Biochemist: The target is a phosphotransferase from Desulfovibrionaceae, and the site mixes acidic side chains, tyrosines and exposed loop backbone. How does an antibody Fv cover that surface while satisfying its polar groups?

Target: MATLDEKIAELNRKYAAALGGRVAEIEAHLKAYESGGTANDLEKLYKAAHAVAGSARTFGLPEVTLKAKELELAARDYSDTKILHEKLSALKDCISS

Starting Fv: VH: EVQLVQSGAEVKKPGSSVKVSCKASGGTSRRYFISWVRQAPGQGLEWMGVIFPFNGRTNYAQKFQGRVTITADESTSTAYMELSSLRSEDTAVYYCARLDIRFSGGGGSGYWGQGTLVTVSS VL: NFMLTQPHSVSESPGKTVTISCTRSSGKMKLKNAQWYQQRPGSAPTTVIYDDSKRPSGVPDRFSGSIDSSSNSASLTISGLKTEDEADYYCQSIVYARLLMVFGGGTKLTVL

A model of the two together, with the target as the first chain:
């Protein structure tokens, strides 16, 4: 039977792998929003960023939580797409390091 | 429910400017757009521009770029549209239109002011 | 940029159903993008459909809206036509990223 520590490490590896995919989805939604400009595309970006902020908090990743929340709020506030890209870049930077 | 009340009709000379106000009452959303749309006699609706008062973003239709300025004062719930260098072709009813935005459901329903007749007599 | 094309006029008898089209000239007509306005003579426009298919409070359910991706259009359908439905109808598309609002040319509905 795996120890509690081994189970926690496996969950963290699964989360790290999923996090890259979630950020790629966010980037795809931002590109769709730029090209089509619909509230639906921005809403998908908002919801995906919200989900990352929530799960990052659960896994004890405060910098990821903060950057995902900043992106979430920028989307909610209909910020310029330049600002959305800046917040996304900051989020990508903190998950790649 | 949001109600939009616009300033009264105006008669202007060519070359002058007009500033129309649009005061909102009611409504709970802090996220909304205010568009300005005009309608010349017997014509359709013509979009002039928009402001997002929350962060001050604006965009103007190319036809009016350089002649129109749209502003908002959130403390009084009032938006303004100023059109300069008036010509007889600018005679129209000017409407403000508010689009409340519910982020959880995408866009939202819109509200229209009663309209402001601006007559530019040559 | 793009244009929205509507028929200039449509007519139909009371009790029947009419559909007013709104076709986008370039790029795809996408979800949560379309609004429909009714304007009776001498009056300001009022919203009858938002977010493609939703009705504001007070708008009867005989008004419905839809998007058809194959024809790249939005549609307003009015069933059970009443003489009070006689008005001009405008579609609008919103490009939120650019703060761009595009209006169709309007459709005069006559109820005979």
């Amino acid at each position: 039977m795996a120890t509690l520590d081994e189970k926690i490490a496996e969950l963290n590896r699964k989360y790290a792998a999923a996090l890259g995919g979630r950020v790629a989805e966010i980037e795809a939604h931002l590109k769709a929003y730029e090209s089509g400009g619909t509230a639906n595309d921005l809403e998908k970006l908002y919801k995906a960023a919200h989900a990352v902020a929530g799960s990052a908090r659960t896994f004890g990743l405060p910098e990821v939580t903060l950057k995902a929340k900043e992106l979430e709020l920028a989307a909610r506030d209909y910020s310029d797409t330049k600002i959305l890209h800046e917040k996304l870049s900051a989020l990508k930077d903190c998950i790649s390091s | 429910e949001v109600q939009l009340v616009q300033s009264g009709a105006e008669v202007k000379k060519p070359g002058s400017s007009v500033k129309v106000s649009c005061k909102a009452s009611g409504g709970t959303s802090r996220r909304y757009f205010i568009s300005w749309v005009r309608q010349a006699p017997g014509q359709g609706l013509e979009w002039m521009g928009v402001i997002f008062p929350f962060n001050g973003r604006t965009n103007y239709a190319q036809k009016f770029q350089g002649r129109v300025t749209i502003t908002a004062d959130e403390s009084t719930s009032t938006a303004y549209m100023e059109l300069s260098s008036l010509r007889s072709e600018d005679t129209a009813v000017y409407y403000c239109a508010r689009l409340d935005i519910r982020f959880s459901g995408g866009g939202g329903s819109g509200y229209w002011g009663q309209g402001t007749l601006v007559t530019v007599s040559s | 940029n793009f244009m929205l094309t509507q028929p200039h006029s449509v007519s139909e008898s009371p009790g029947k159903t009419v559909t007013i089209s709104c076709t986008r000239s370039s790029g795809k007509m996408k979800l949560k993008n379309a609004q429909w306005y009714q304007q009776r003579p001498g009056s300001a426009p009022t919203t009858v459909i938002y977010d493609d298919s939703k009705r504001p409070s007070g708008v009867p359910d005989r008004f419905s809206g839809s998007i058809d991706s194959s024809s790249n259009s939005a549609s307003l359908t009015i069933s059970g036509l009443k003489t009070e439905d006689e008005a001009d109808y405008y579609c609008q598309s919103i490009v939120y990223a650019r703060l761009l609002m595009v209006f169709g040319g309007g459709t005069k509905l006559t109820v005979l």

Structural biologist: All structures and binding effects here are computed, not measured. Numbering runs sequentially along each chain.

Biochemist: The first step pairs heavy-chain F to R at position 103 with G to R at position 106. F103 contacts target L42, E43, Y46, A75, R76 and Y78; G106 grazes A39 and Y78. Weaker or stronger?

Structural biologist: Far weaker, the prediction says, with no reliable pose. Losing the ring's broad packing may hurt, but the swaps aren't separated.

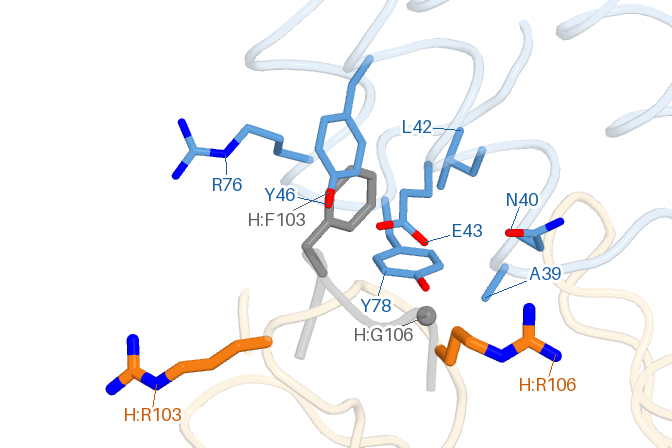
Heavy-chain F to R at position 103 and G to R at position 106 near target A39, E43, Y46 and Y78, with old side chains gray, new ones orange and target residues blue. The close-ups each come from a single predicted structure, whose polar contacts are dashed; the description keeps to bonds found in a majority of the models.

Biochemist: Heavy-chain I101 rests against target Y78. Is I to V at position 101 worse?

Structural biologist: No, it's predicted to be better, and becomes the working design. Valine still meets Y78, so the contacts don't explain the gain.

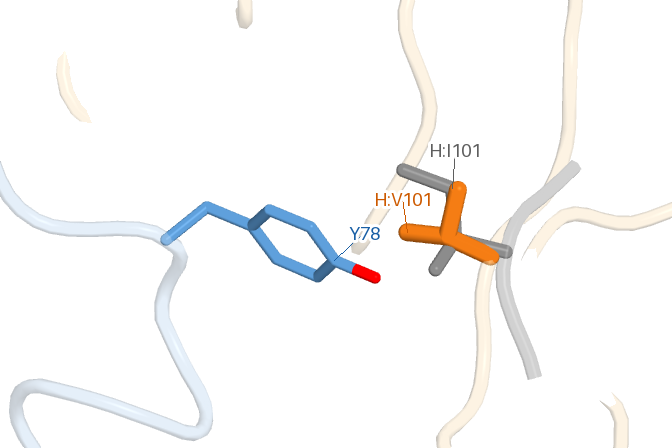
Heavy-chain I to V at position 101, beside target Y78.

Biochemist: Heavy-chain R57 hydrogen-bonds to target Y78's backbone and touches S79 and D80. Should I prioritize R to V at position 57?

Structural biologist: No, predicted binding falls sharply, and no dependable complex emerges. Valine probably lacks the reach, and its side chain cannot hydrogen-bond.

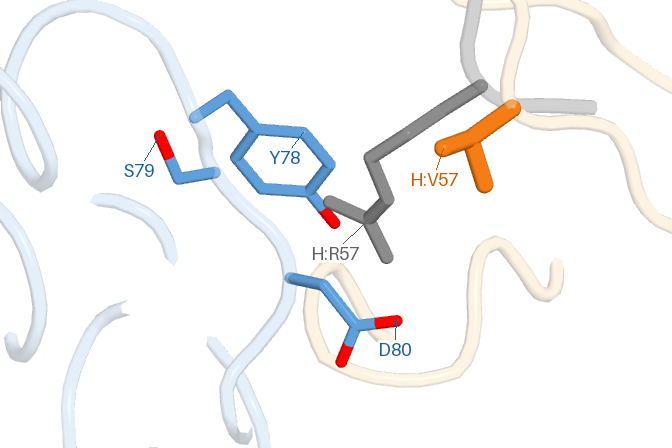
Heavy-chain R to V at position 57, near target Y78, S79 and D80.

Biochemist: Does heavy-chain R to H at position 57, facing that same loop, improve things?

Structural biologist: No, modelled binding is far worse, the placement again uncertain. Histidine can donate a hydrogen bond, but may be too short and rigid.

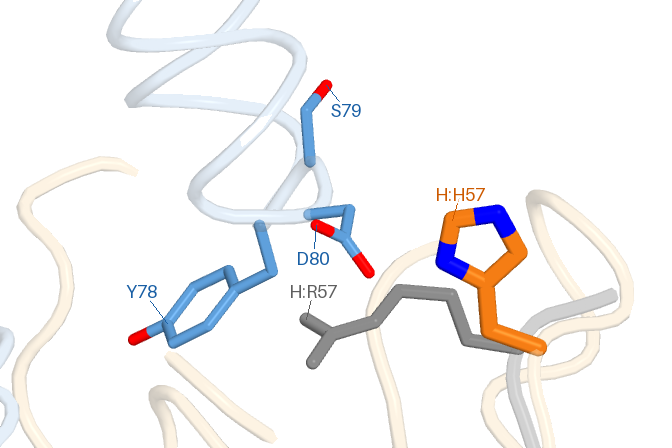
Heavy-chain R to H at position 57, near target Y78, S79 and D80.

Biochemist: Heavy-chain F54 lies against target D77. Is F to L at position 54 weaker or stronger?

Structural biologist: Stronger in the prediction, so it's carried forward. Leucine keeps the D77 contact, and perhaps suits a carboxylate better than an electron-rich ring face does.

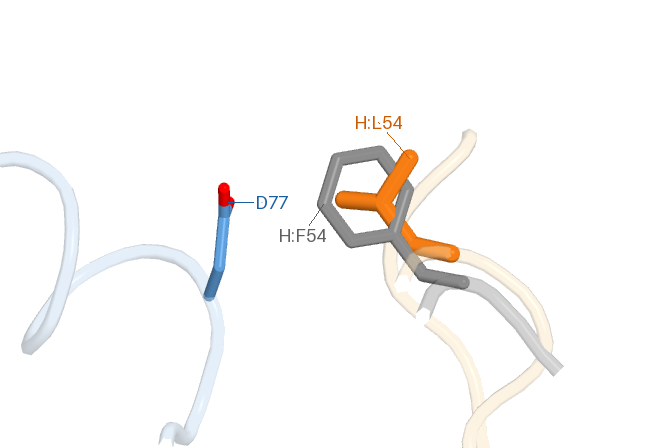
Heavy-chain F to L at position 54, beside target D77.

Biochemist: Light-chain N33 contacts target T38. Is N to D at position 33 worse than the working design?

Structural biologist: No, they're computed to be comparable, and asparagine stays. Aspartate only brushes T38, suggesting that contact matters little.

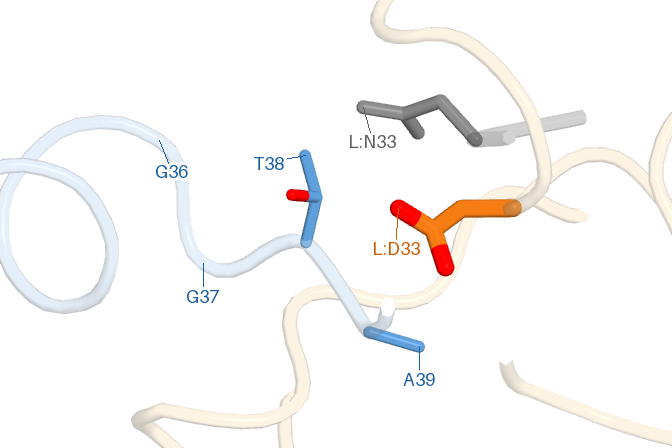
Light-chain N to D at position 33, near target G36 through A39.

Biochemist: Heavy-chain F52 sits against target D77 and Y78. Should I prioritize F to Y at position 52?

Structural biologist: No, expected binding drops steeply. Tyrosine keeps both contacts, but heavy-chain L54 loses D77. The added hydroxyl may disturb neighbouring packing.

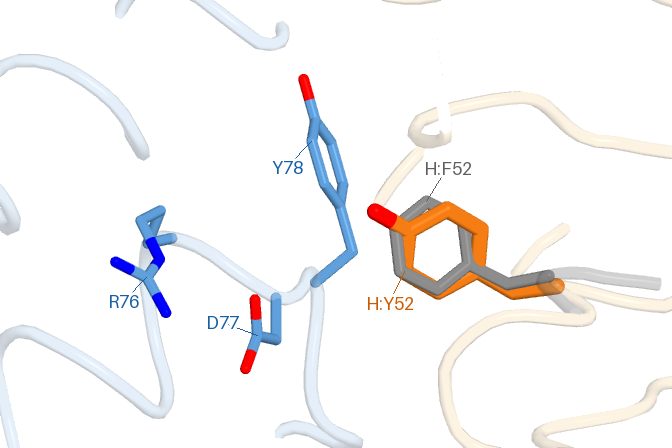
Heavy-chain F to Y at position 52, near target R76, D77 and Y78.

Biochemist: Is the binder improved by that swap plus light-chain N to S at position 33, the residue touching target T38?

Structural biologist: No, predicted binding is far worse. Heavy-chain Y52 keeps its contacts. In the light chain, S33 leaves the target, Y96 loses packing against target Y33, and K30 gains G36. The heavy-chain swap alone could explain the fall.

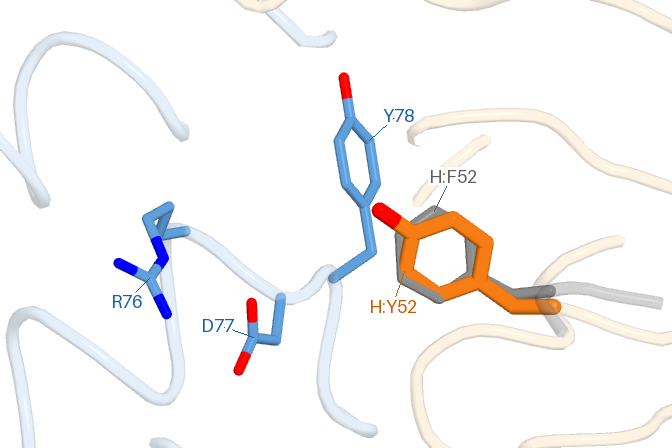
Heavy-chain F to Y at position 52, beside target R76, D77 and Y78.

Biochemist: Heavy-chain F33 also meets target Y78. Is F to L at position 33 weaker or stronger?

Structural biologist: Much weaker, as modelled. Leucine makes no lasting contact, although heavy-chain R31 gains a hydrogen bond to target R76's backbone and light-chain K30 reaches G36. Covering Y78 probably takes the larger ring.

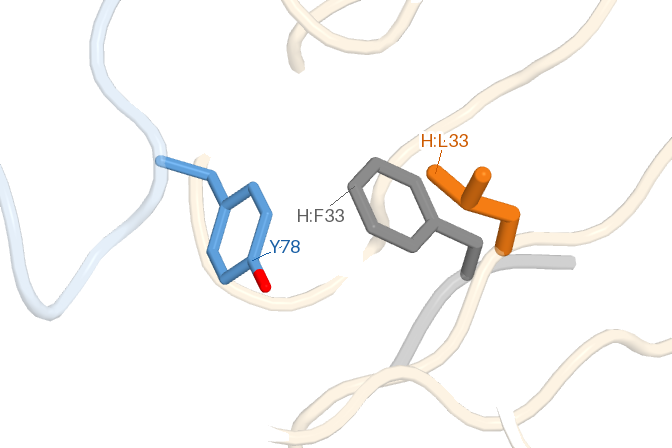
Heavy-chain F to L at position 33, beside target Y78.

Biochemist: This step combines heavy-chain F to L at position 52, over target D77 and Y78, with light-chain Y to W at position 96. Y96 contacts target Y33, T38, A39 and Y78, its backbone hydrogen-bonding to Y33. Is that worse?

Structural biologist: Yes, predicted worse. L52 only skims its partners. W96 keeps the hydrogen bond and adds a backbone one to target G37, but loses Y33 packing, while light-chain A97 loses its bond to Y33. Either swap could be responsible.

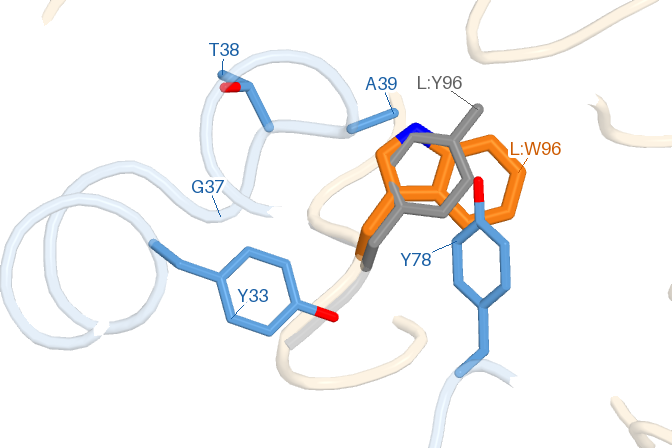
Light-chain Y to W at position 96, among target Y33, G37, T38, A39 and Y78.

Biochemist: Light-chain A97 touches target Y33 and hydrogen-bonds to it through its own backbone. Should I prioritize A to Y at position 97?

Structural biologist: No, computed binding falls greatly. Tyrosine touches target Y33, E34 and T81 and bonds to E34's backbone, but light-chain positions 96 and 97 both lose their bonds to Y33. Its bulk probably displaces the loop.

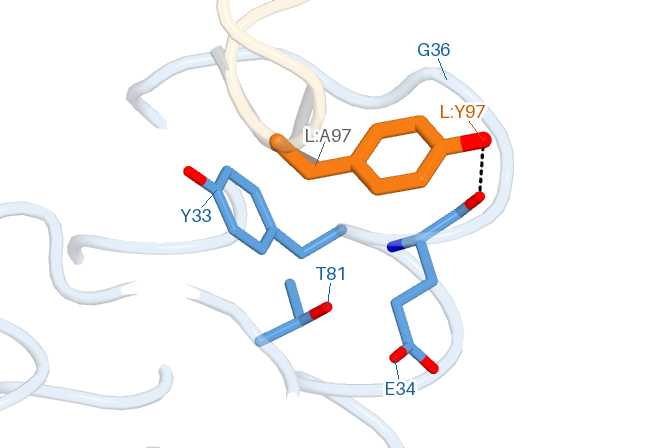
Light-chain A to Y at position 97, near target Y33, E34 and T81.

Biochemist: Heavy-chain L54 leans on target D77. Does L to D at position 54 help?

Structural biologist: No, predicted binding worsens drastically. Aspartate holds no stable contact, probably because the two carboxylates repel.

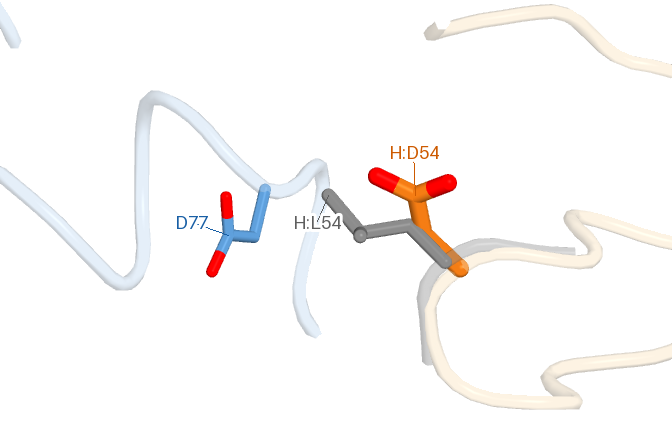
Heavy-chain L to D at position 54, beside target D77.

Biochemist: Heavy-chain F103 bridges the target helices bearing Y46 and R76. Is F to N at position 103 weaker or stronger?

Structural biologist: Weaker, by prediction. Asparagine merely grazes Y46 and R76, and is presumably too small and polar to replace the ring.

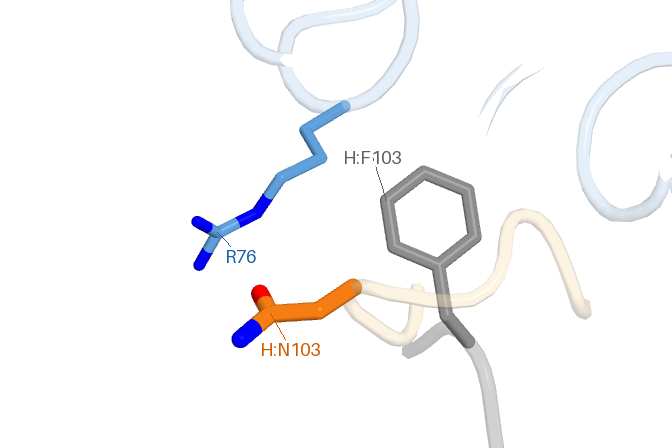
Heavy-chain F to N at position 103, near target R76, with the old binder laid onto the new pose.

Biochemist: Back to the ring against target D77 and Y78: is heavy-chain F to R at position 52 worse?

Structural biologist: Yes, far worse in the model. Arginine hydrogen-bonds to D77's backbone but gives up the packing, and light-chain Y96 loses target T38. Nonpolar fit seems to matter more than complementary charge here.

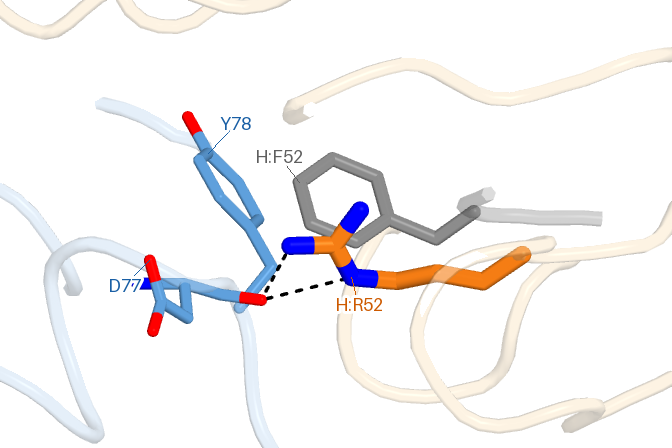
Heavy-chain F to R at position 52, beside target D77 and Y78.

Biochemist: Light-chain K32 contacts target N40, and light-chain V95 brushes G36. Should I prioritize K to P at position 32 with V to N at position 95?

Structural biologist: Yes, predicted binding rises greatly, and both join the working design. P32 keeps N40; N95 lightly touches G36 and G37. These contacts explain little. Proline might stiffen its loop, or asparagine suit a polar edge, but neither is isolated.

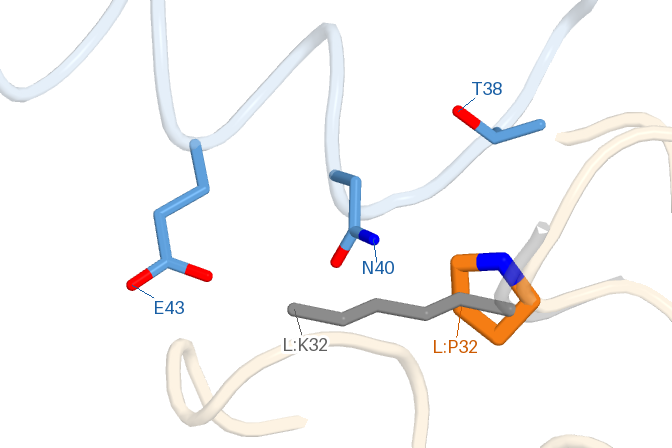
Light-chain K to P at position 32, near target T38, N40 and E43.

Biochemist: Is the binder improved by light-chain A to R at position 97, where alanine touches and bonds to target Y33?

Structural biologist: No, modelled binding worsens. Arginine keeps both interactions, reaches target E34 and T81, and bonds to E34's backbone. However, light-chain K30 loses a salt bridge to D41, and P32 loses N40. Bulk here may shift the light chain.

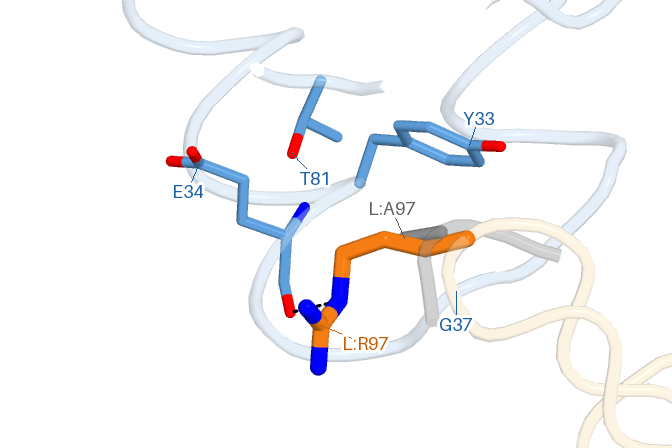
Light-chain A to R at position 97, near target Y33, E34 and T81.

Biochemist: Take heavy-chain R to I at position 31 with light-chain Y to R at position 96. R31 salt-bridges target D77 beside the like-charged R76; Y96 engages target Y33, G37 through A39, and Y78. Weaker or stronger?

Structural biologist: Predicted far weaker, without a trustworthy pose. Losing the salt bridge, the aromatic packing or both could explain it.

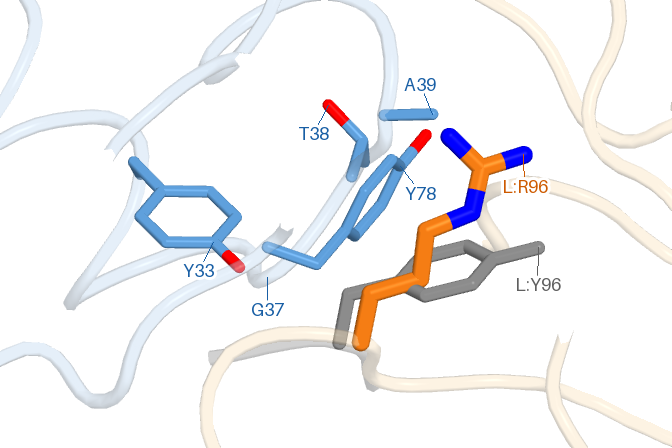
Light-chain Y to R at position 96, laid onto the earlier design's pose near target Y33, T38 and Y78.

Biochemist: Heavy-chain R57 now salt-bridges target D80 besides engaging Y78 and S79. Is R to Q at position 57 worse?

Structural biologist: Yes, computed binding is worse. Glutamine bonds to the Y78 and D80 backbones and keeps the packing, but forms no salt bridge; light-chain K30 also loses its bridge to D41. Reach and charge both seem useful.

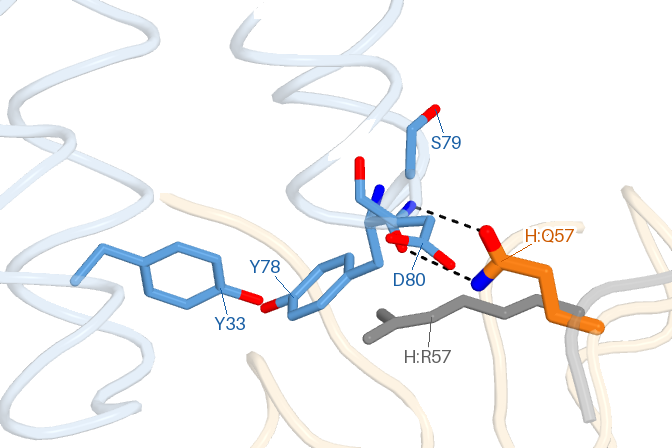
Heavy-chain R to Q at position 57, near target Y78, S79 and D80.

Biochemist: Which design comes out best?

Structural biologist: The one carrying heavy-chain V101 and L54 with light-chain P32 and N95. It's predicted to bind far better than the start, with a confidently modelled interface.

Its sequence: VH: EVQLVQSGAEVKKPGSSVKVSCKASGGTSRRYFISWVRQAPGQGLEWMGVIFPLNGRTNYAQKFQGRVTITADESTSTAYMELSSLRSEDTAVYYCARLDVRFSGGGGSGYWGQGTLVTVSS VL: NFMLTQPHSVSESPGKTVTISCTRSSGKMKLPNAQWYQQRPGSAPTTVIYDDSKRPSGVPDRFSGSIDSSSNSASLTISGLKTEDEADYYCQSINYARLLMVFGGGTKLTVL

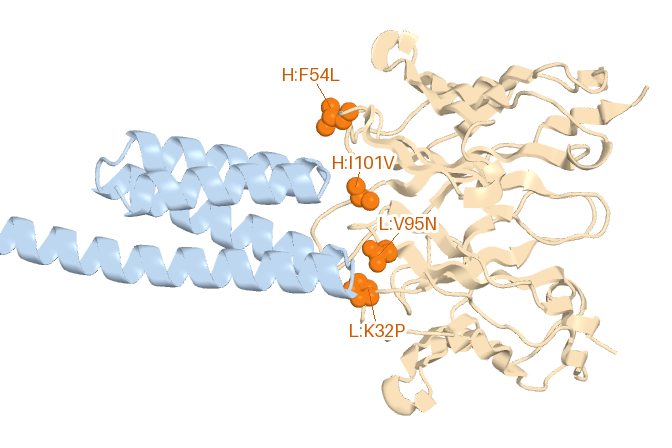
The whole final complex, target pale blue and binder pale orange, with side chains that differ from the start as orange spheres.

Biochemist: So what does this target want?

Structural biologist: The predictions favor enclosing target Y78 with heavy-chain F33, F52, F103 and the compact V101, plus light-chain Y96. Around target D77 and D80, they favor heavy-chain leucine at 54 and a long, positive hydrogen-bond donor at 57, with R31's salt bridge retained. In the light chain, they favor P32 and N95 together, and a small residue at 97 that preserves backbone bonds to target Y33.

They disfavor shrinking heavy-chain rings 33 and 103, adding a hydroxyl or positive charge at 52, placing an acid at 54, shortening 57, or enlarging light-chain 97, even when that adds contacts.